User: The target is 2-amino-4-hydroxy-6-hydroxymethyldihydropteridine pyrophosphokinase from Hyphomonadaceae.

Target sequence: MKEAALAFGSNLGDSRAMIERAIAVLGEMAAVRVTRVSSFYRTPPWGVDDQPDFINACALVETSYSPEALLAACKDLEKALGREEATRWGPRLIDVDVLWMAGETRDTATLSLPHPRLTERAFVLVPLAEIGPNLEIGGARVQAHLARLKADDRDAVIALE

Starting minibinder: MKFKFLRFDDQLFVLAFDDDNVYLFIFKDGKISEEEAKEIAEKIIKGELEENEDVIAVAMPRA

Predicted starting complex, target first:
Amino acid sequence: MKEAALAFGSNLGDSRAMIERAIAVLGEMAAVRVTRVSSFYRTPPWGVDDQPDFINACALVETSYSPEALLAACKDLEKALGREEATRWGPRLIDVDVLWMAGETRDTATLSLPHPRLTERAFVLVPLAEIGPNLEIGGARVQAHLARLKADDRDAVIALE
Amino acid sequence: MKFKFLRFDDQLFVLAFDDDNVYLFIFKDGKISEEEAKEIAEKIIKGELEENEDVIAVAMPRA
Repeated sequence: MKEAALAFGSNLGDSRAMIERAIAVLGEMAAVRVTRVSSFYRTPPWGVDDQPDFINACALVETSYSPEALLAACKDLEKALGREEATRWGPRLIDVDVLWMAGETRDTATLSLPHPRLTERAFVLVPLAEIGPNLEIGGARVQAHLARLKADDRDAVIALE
Repeated sequence: MKFKFLRFDDQLFVLAFDDDNVYLFIFKDGKISEEEAKEIAEKIIKGELEENEDVIAVAMPRA
């Protein structure tokens, strides 16, 4: 099994419960062992003024999936959980992404690994640094990537109780 | 086929495992019995019943 990092985001419905349930499902899969789960964080929506704040979290897992299979499982889980609300409205209610997998690199039309924007996103780096500050991603430790962000961007990511 | 259950106040999740897939069923009735939920899940997998407003079904890769 290889270590991987996942990101979760939701801003519709009971966002914390939805993320908790996504993690619970992943933990029952034989190909996945959840090793760490971050606190939950509230963040402002990027570039969309009339949406609720996001709830974000990260998890560390050990997995026997290939990067492509792990991504496919995450996206199928998004659809299952989002379809639970689909009779009411629209787009996905939860985002489940693969950030990184130990020893794996992808740069294809369907998968970039490590995730290309994780080093720019406080709502990823804050929860990820909680559970994996010393992980080496993109040529530096997660905590170093976090330290490079503007303080205002880091401070907008607020831990939930 | 092996089954696992995750019960929440408002939903029951059923995971069913075969050689190739993990099936996830989301039952909106959190008080449905595991036995009834398993029967419905088995029927959907066999094509004897379709998903509907009360149960959502998704297949995911096993590995």

Advisor: All structures and binding outcomes here are computed predictions, not measurements.

User: Binder Leu15 grazes target Val25 and Glu28, and binder Ile26 packs against target Ala80 and Leu81. Tell me what Leu15Met/Ile26Arg does to predicted affinity.

Advisor: It lowers it sharply, leaving no reliable pose. Arginine may bring a charge onto a nonpolar patch, though methionine could share the blame. The starting design remains the incumbent.

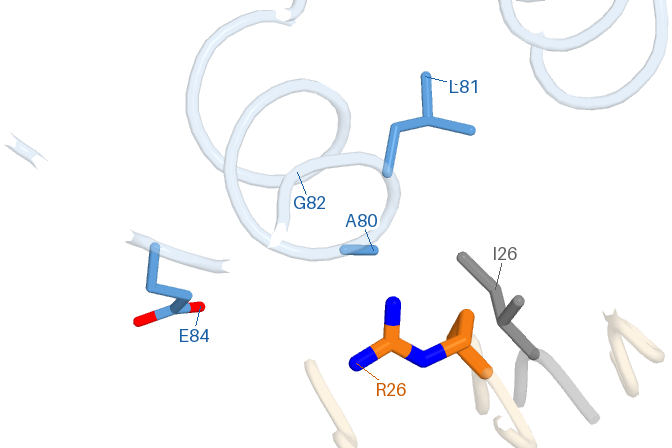
Ile26Arg near target Ala80, Leu81 and Glu84, with the old side chain gray, the new one orange and target residues blue. Here and below, any dashes link polar atoms that lie close in one sampled model; some don't hold up in repeat predictions, and the text doesn't count them.

User: Binder Ile56 rests on target Arg83 and Glu84. Is Leu15Phe/Ile56Val likely to make the binder stickier?

Advisor: No, likely much less sticky. Phe15 packs on target Val25 and Glu28, and Val56 shifts to target Ala80. Binder Leu6 loses both Val25 and Glu28, and binder Lys4 its hydrogen bond to the Glu28 backbone, so the ring may crowd out its neighbors.

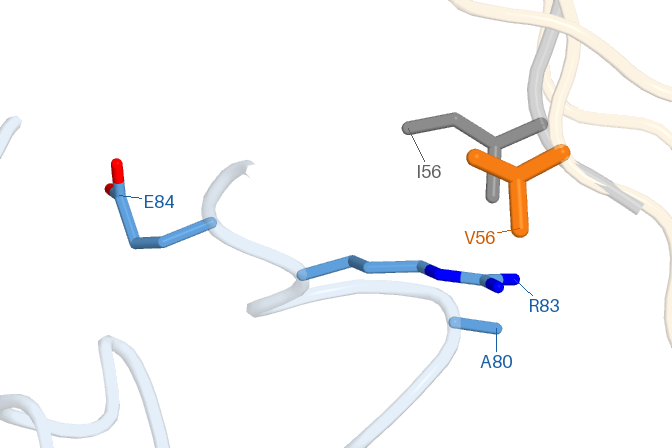
Ile56Val with target Ala80, Arg83 and Glu84.

User: Binder Phe8 lies against target Arg21, and binder Gln11 hydrogen-bonds to target Arg21 and Glu84. Is Phe8Trp/Gln11Tyr predicted to improve on the incumbent?

Advisor: No, it is a large step backward, with no dependable placement. The bigger rings may not fit around target Arg21, and tyrosine may not reproduce glutamine's hydrogen bonds.

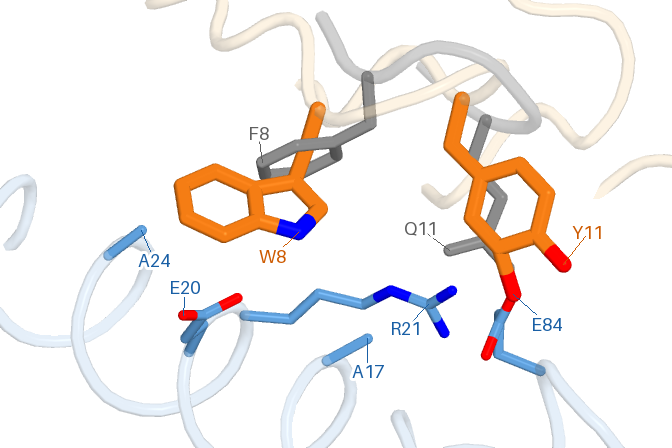
Phe8Trp/Gln11Tyr with target Glu20, Arg21, Ala24 and Glu84.

User: Binder Lys4 packs on target Glu28, forms a salt bridge with it and hydrogen-bonds to its backbone. Is Lys4His/Ile56Asp a stronger or weaker binder in the model?

Advisor: Far weaker, and its pose is uncertain. Histidine is shorter and mostly neutral, so it probably cannot replace the salt bridge, while aspartate adds charge where binder Ile56 offers nonpolar packing.

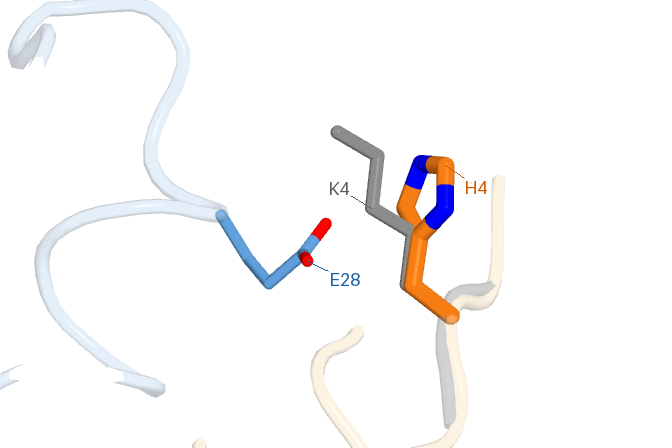
Lys4His beside target Glu28, with the variant overlaid on the incumbent's pose.

User: At those same binder positions, what does Lys4Gly/Ile56Glu do to predicted affinity?

Advisor: It lowers it greatly, and the binder docks differently. Gly4 makes no lasting contact, and Glu56 lands near the like charge of target Glu28. Losing the lysine's attraction may help dislodge the original pose.

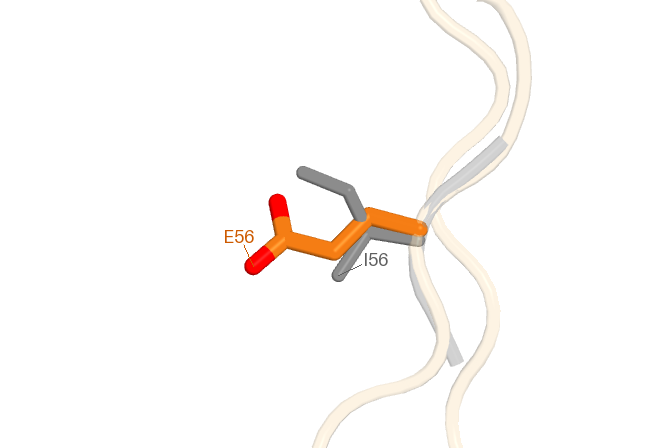
Ile56Glu, with the incumbent overlaid on the variant's pose and no target residue near enough to draw.

User: Binder Leu6 packs on target Ala24, Val25 and Glu28, while binder Ala59 brushes target Asp76. Is Leu6Phe/Ala59Gly likely to be stickier?

Advisor: No, likely far less sticky, with no trustworthy pose. Phenylalanine may be too bulky against the target helix, and glycine may loosen the binder's fourth strand.

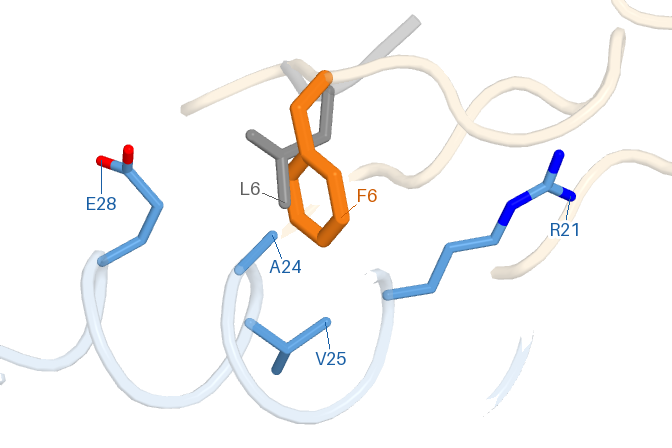
Leu6Phe with target Ala24, Val25 and Glu28, the variant overlaid on the incumbent's pose.

User: Binder Leu24 touches target Val25, and binder Ile26 covers target Ala80 and Leu81. Is Leu24Tyr/Ile26Lys a predicted improvement?

Advisor: No, a major setback, without a credible pose. Like arginine earlier, lysine at binder position 26 may suit that nonpolar surface poorly, though tyrosine's bulk could also matter.

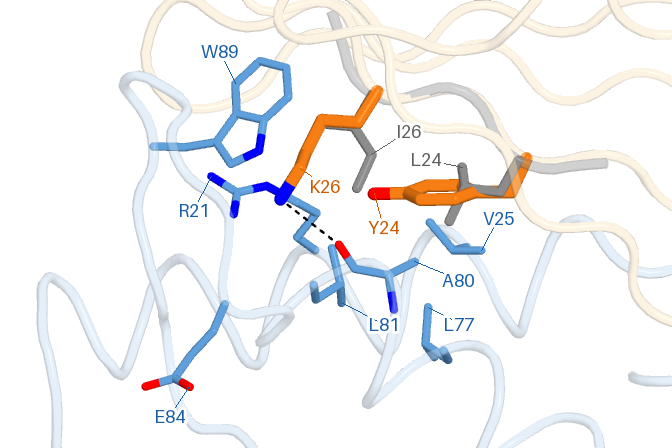
Leu24Tyr/Ile26Lys with target Val25, Leu77, Ala80 and Leu81.

User: Binder Phe5 and Arg7 have no persistent target contact. Is Phe5Tyr/Arg7Lys predicted to bind more strongly or more weakly?

Advisor: Neither, it is about on par, so the incumbent stays. The new residues also stay clear of the target, presumably because they point from the opposite face of the first strand.

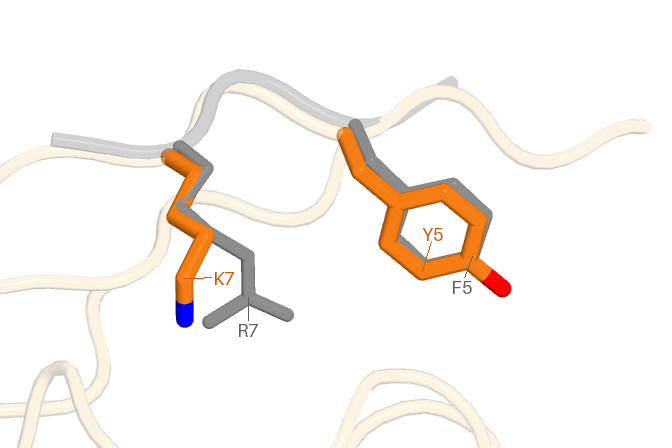
Phe5Tyr/Arg7Lys, with no target residue close enough to show.

User: Binder Phe13 spans target Arg21, Val25 and Leu81, and binder Val22 grazes target Met29. Tell me what Phe13Ile/Val22Ile does to computed affinity.

Advisor: It lowers it. Ile22 packs on target Met29, but Ile13 keeps only target Val25, and binder Gln11 loses its hydrogen bond to target Glu84. Isoleucine seems too small to bridge the target's helices as the ring does.

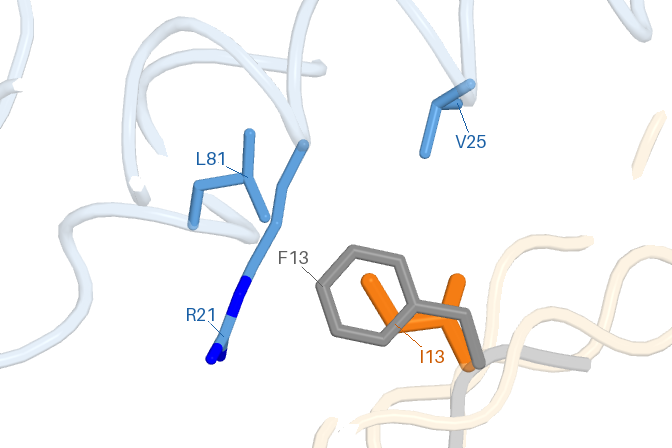
Phe13Ile with target Arg21, Val25 and Leu81.

User: Binder Ile32 has no regular contact, and binder Val58 sits on target Asp76 and Ala80. Is Ile32Leu/Val58Thr likely to be stickier?

Advisor: Yes, likely stickier, and it becomes the incumbent. Leu32 stays off the target, Thr58 packs on target Ala80, and binder Met60 gains target Ala73. Threonine keeps valine's branched shape while adding a hydroxyl, which may suit this partly polar spot, but neither substitution can be credited alone.

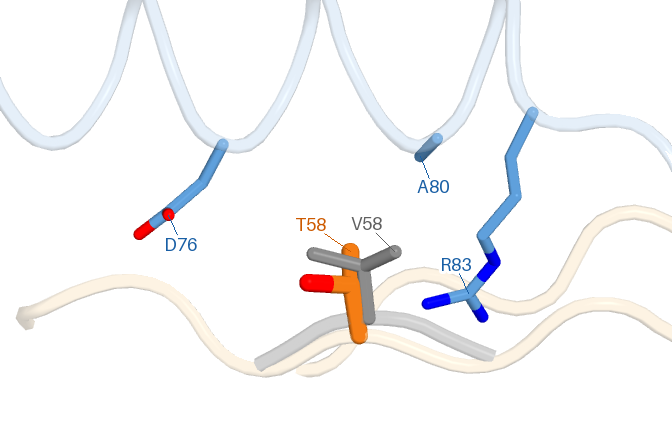
Val58Thr with target Asp76, Ala80 and Arg83.

User: Binder Phe13 still touches target Arg21, Val25 and Leu81, while binder Glu53 has no steady partner. Is Phe13Trp/Glu53Ile predicted to beat the incumbent?

Advisor: No, it falls far behind, and the model cannot place it with confidence. Tryptophan may be oversized here, or a nonpolar residue may disturb the binder's loop at position 53.

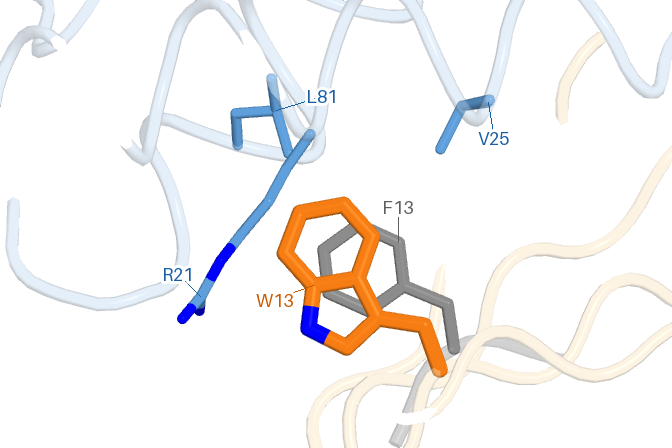
Phe13Trp with target Arg21, Val25 and Leu81.

User: Binder Phe17 skims target Glu28, Met29 and Ala30, and binder Leu24 meets target Val25. Is Phe17Trp/Leu24Met a stronger or weaker binder in the model?

Advisor: Much weaker. Trp17 has no stable contact, and Met24 moves to target Leu77. Binder Pro61 and Ala63 gain target Ala72 and Tyr65 respectively, but binder Thr58 loses target Ala80, and binder Lys4 its bond to the target's Glu28 backbone. The sheet may be seated less well.

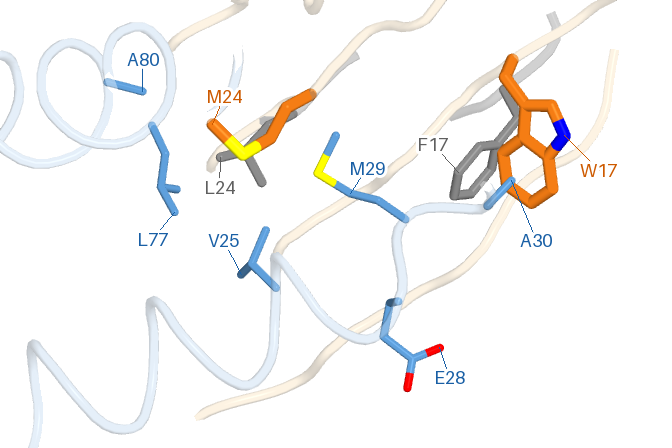
Phe17Trp/Leu24Met with target Val25, Glu28, Met29, Ala30 and Leu77.

User: Binder Gln11 now hydrogen-bonds only to target Arg21, and binder Leu15 lightly touches target Val25, Glu28 and Met29. What does Gln11Leu/Leu15Phe do to expected affinity?

Advisor: It lowers it steeply. Leu11 packs on target Arg21 and Glu84 but cannot hydrogen-bond through its side chain, and Phe15 packs on target Val25 and Glu28. The Arg21 salt bridge passes from binder Asp10 to Asp9, and binder Phe13 and Ile26 lose target Leu81. Both Phe15 variants shed packing elsewhere, suggesting the ring acts as a wedge.

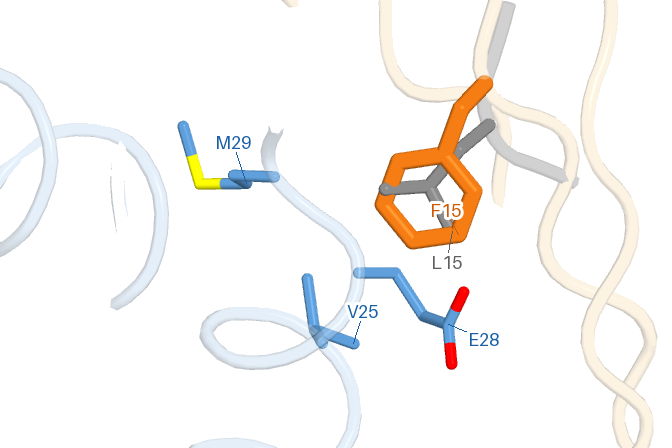
Leu15Phe with target Val25, Glu28 and Met29.

User: Binder Thr58 rests on target Ala80, and binder Phe13 on target Arg21, Val25 and Leu81. Is Phe13Trp/Thr58Asn likely to be stickier?

Advisor: No, likely much less sticky. Trp13 keeps the same partners, and Asn58 retains target Ala80 while hydrogen-bonding to target Arg83. Yet binder Leu24 loses target Val25, and binder Ile26 loses target Ala80 and Leu81. Tryptophan may prop the surfaces apart, which would fit both variants carrying it.

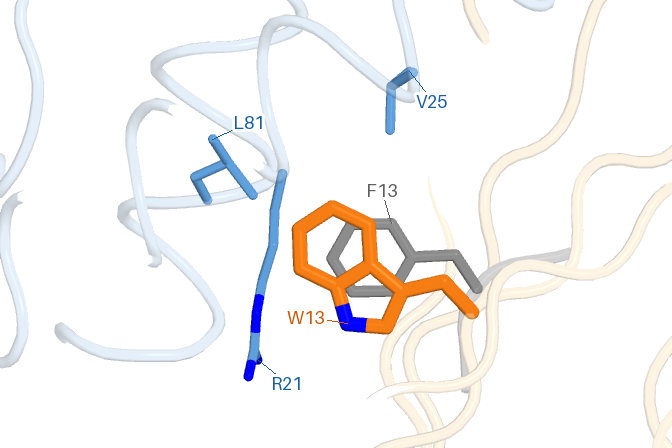
Phe13Trp beside target Arg21, Val25 and Leu81.

User: Binder Phe17 only brushes target Glu28, Met29 and Ala30, and binder Ile56 packs on target Arg83. Is Phe17Gln/Ile56Thr a predicted improvement?

Advisor: Yes, an improvement, and the new incumbent. Gln17 hydrogen-bonds to the target backbone at Glu28 and Ala30 and packs on Met29, while Thr56 just grazes target Arg83. Binder Leu15, Thr58 and Met60 gain packing on target Met29, Asp76 and Leu77 respectively, although Met60 leaves Asp76 and binder Lys4 loses its backbone bond. An amide plausibly suits the exposed backbone at this helix end better than a ring, but threonine may contribute too.

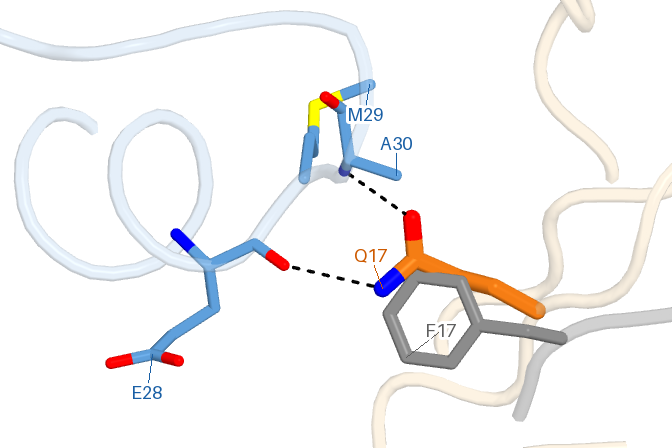
Phe17Gln with target Glu28, Met29 and Ala30.

User: Binder Asp19 has no lasting contact, and binder Thr58 now lies on target Asp76 and Ala80. Is Asp19Glu/Thr58Val predicted to be stronger or weaker?

Advisor: Neither, it is roughly level, and the incumbent stands. Glu19 stays clear of the target and Val58 packs as threonine does, though binder Ala57 loses its backbone hydrogen bond to target Arg83. Shape may matter more than the hydroxyl here.

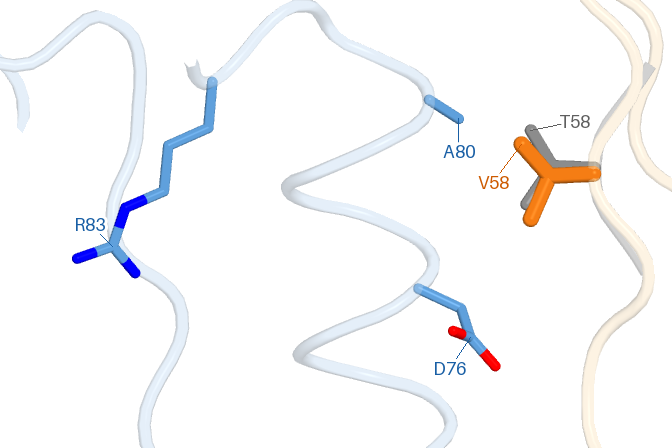
Thr58Val with target Asp76, Ala80 and Arg83.

User: Binder Phe8 packs on target Arg21, and binder Ala59 is in faint contact with target Asp76. Tell me what Phe8Leu/Ala59Arg does to predicted affinity.

Advisor: It lowers it. Leu8 still meets target Arg21, and Arg59 only grazes target Asp76, forming no salt bridge. Binder Gln11 loses its hydrogen bond to Arg21, whose salt bridge switches from binder Asp10 to Asp9. The phenylalanine ring may help hold that arginine in position.

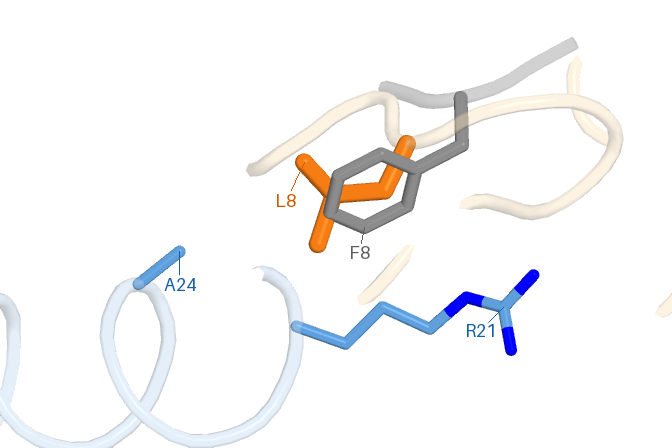
Phe8Leu with target Arg21 and Ala24.

User: Which design comes out best overall?

Advisor: The one carrying Phe17Gln/Ile32Leu/Ile56Thr/Val58Thr, which has a confidently modelled interface and is predicted to bind far better than the start.

Final sequence: MKFKFLRFDDQLFVLAQDDDNVYLFIFKDGKLSEEEAKEIAEKIIKGELEENEDVTATAMPRA

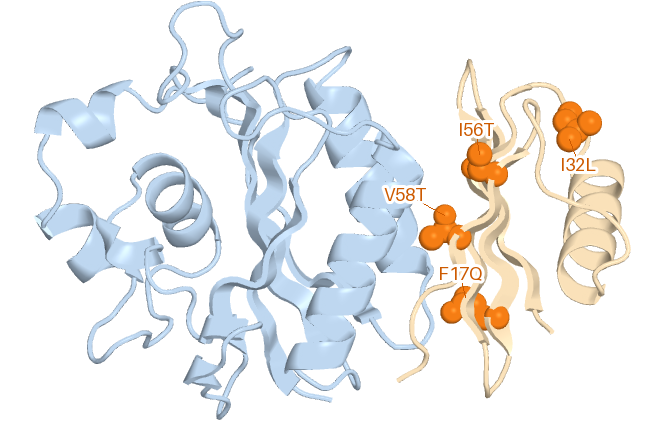
The whole final complex, with the target pale blue, the binder pale orange and the side chains that differ from the start as orange spheres.

User: What does this target want from a binder?

Advisor: The predictions favor a sheet with a closely fitted nonpolar center, though the substitutions come in pairs, so individual preferences are inferences. Binder Leu6, Phe13, Leu15, Leu24 and Ile26 cover the helical surface around target Ala24, Val25, Met29, Ala80 and Leu81. Binder Met60, Pro61 and Ala63 extend the contact toward target Leu77, Ala73 and Tyr65.

Around that center, they favor matched polar partners: binder Lys4 for target Glu28, binder Gln17 for the target backbone at Glu28 and Ala30, and binder Asp10 and Gln11, alongside the Phe8 ring, for target Arg21. Small branched side chains suit the fourth strand, with threonine at binder position 56 and threonine or valine at 58, while binder Ala57 bonds to target Arg83 through its backbone.

The predictions disfavor larger side chains at binder positions 6, 15 and 24, tryptophan at 8, 13 or 17, smaller replacements for Phe8 or Phe13, positive charge at 26, acids at 56 and the loss of Lys4.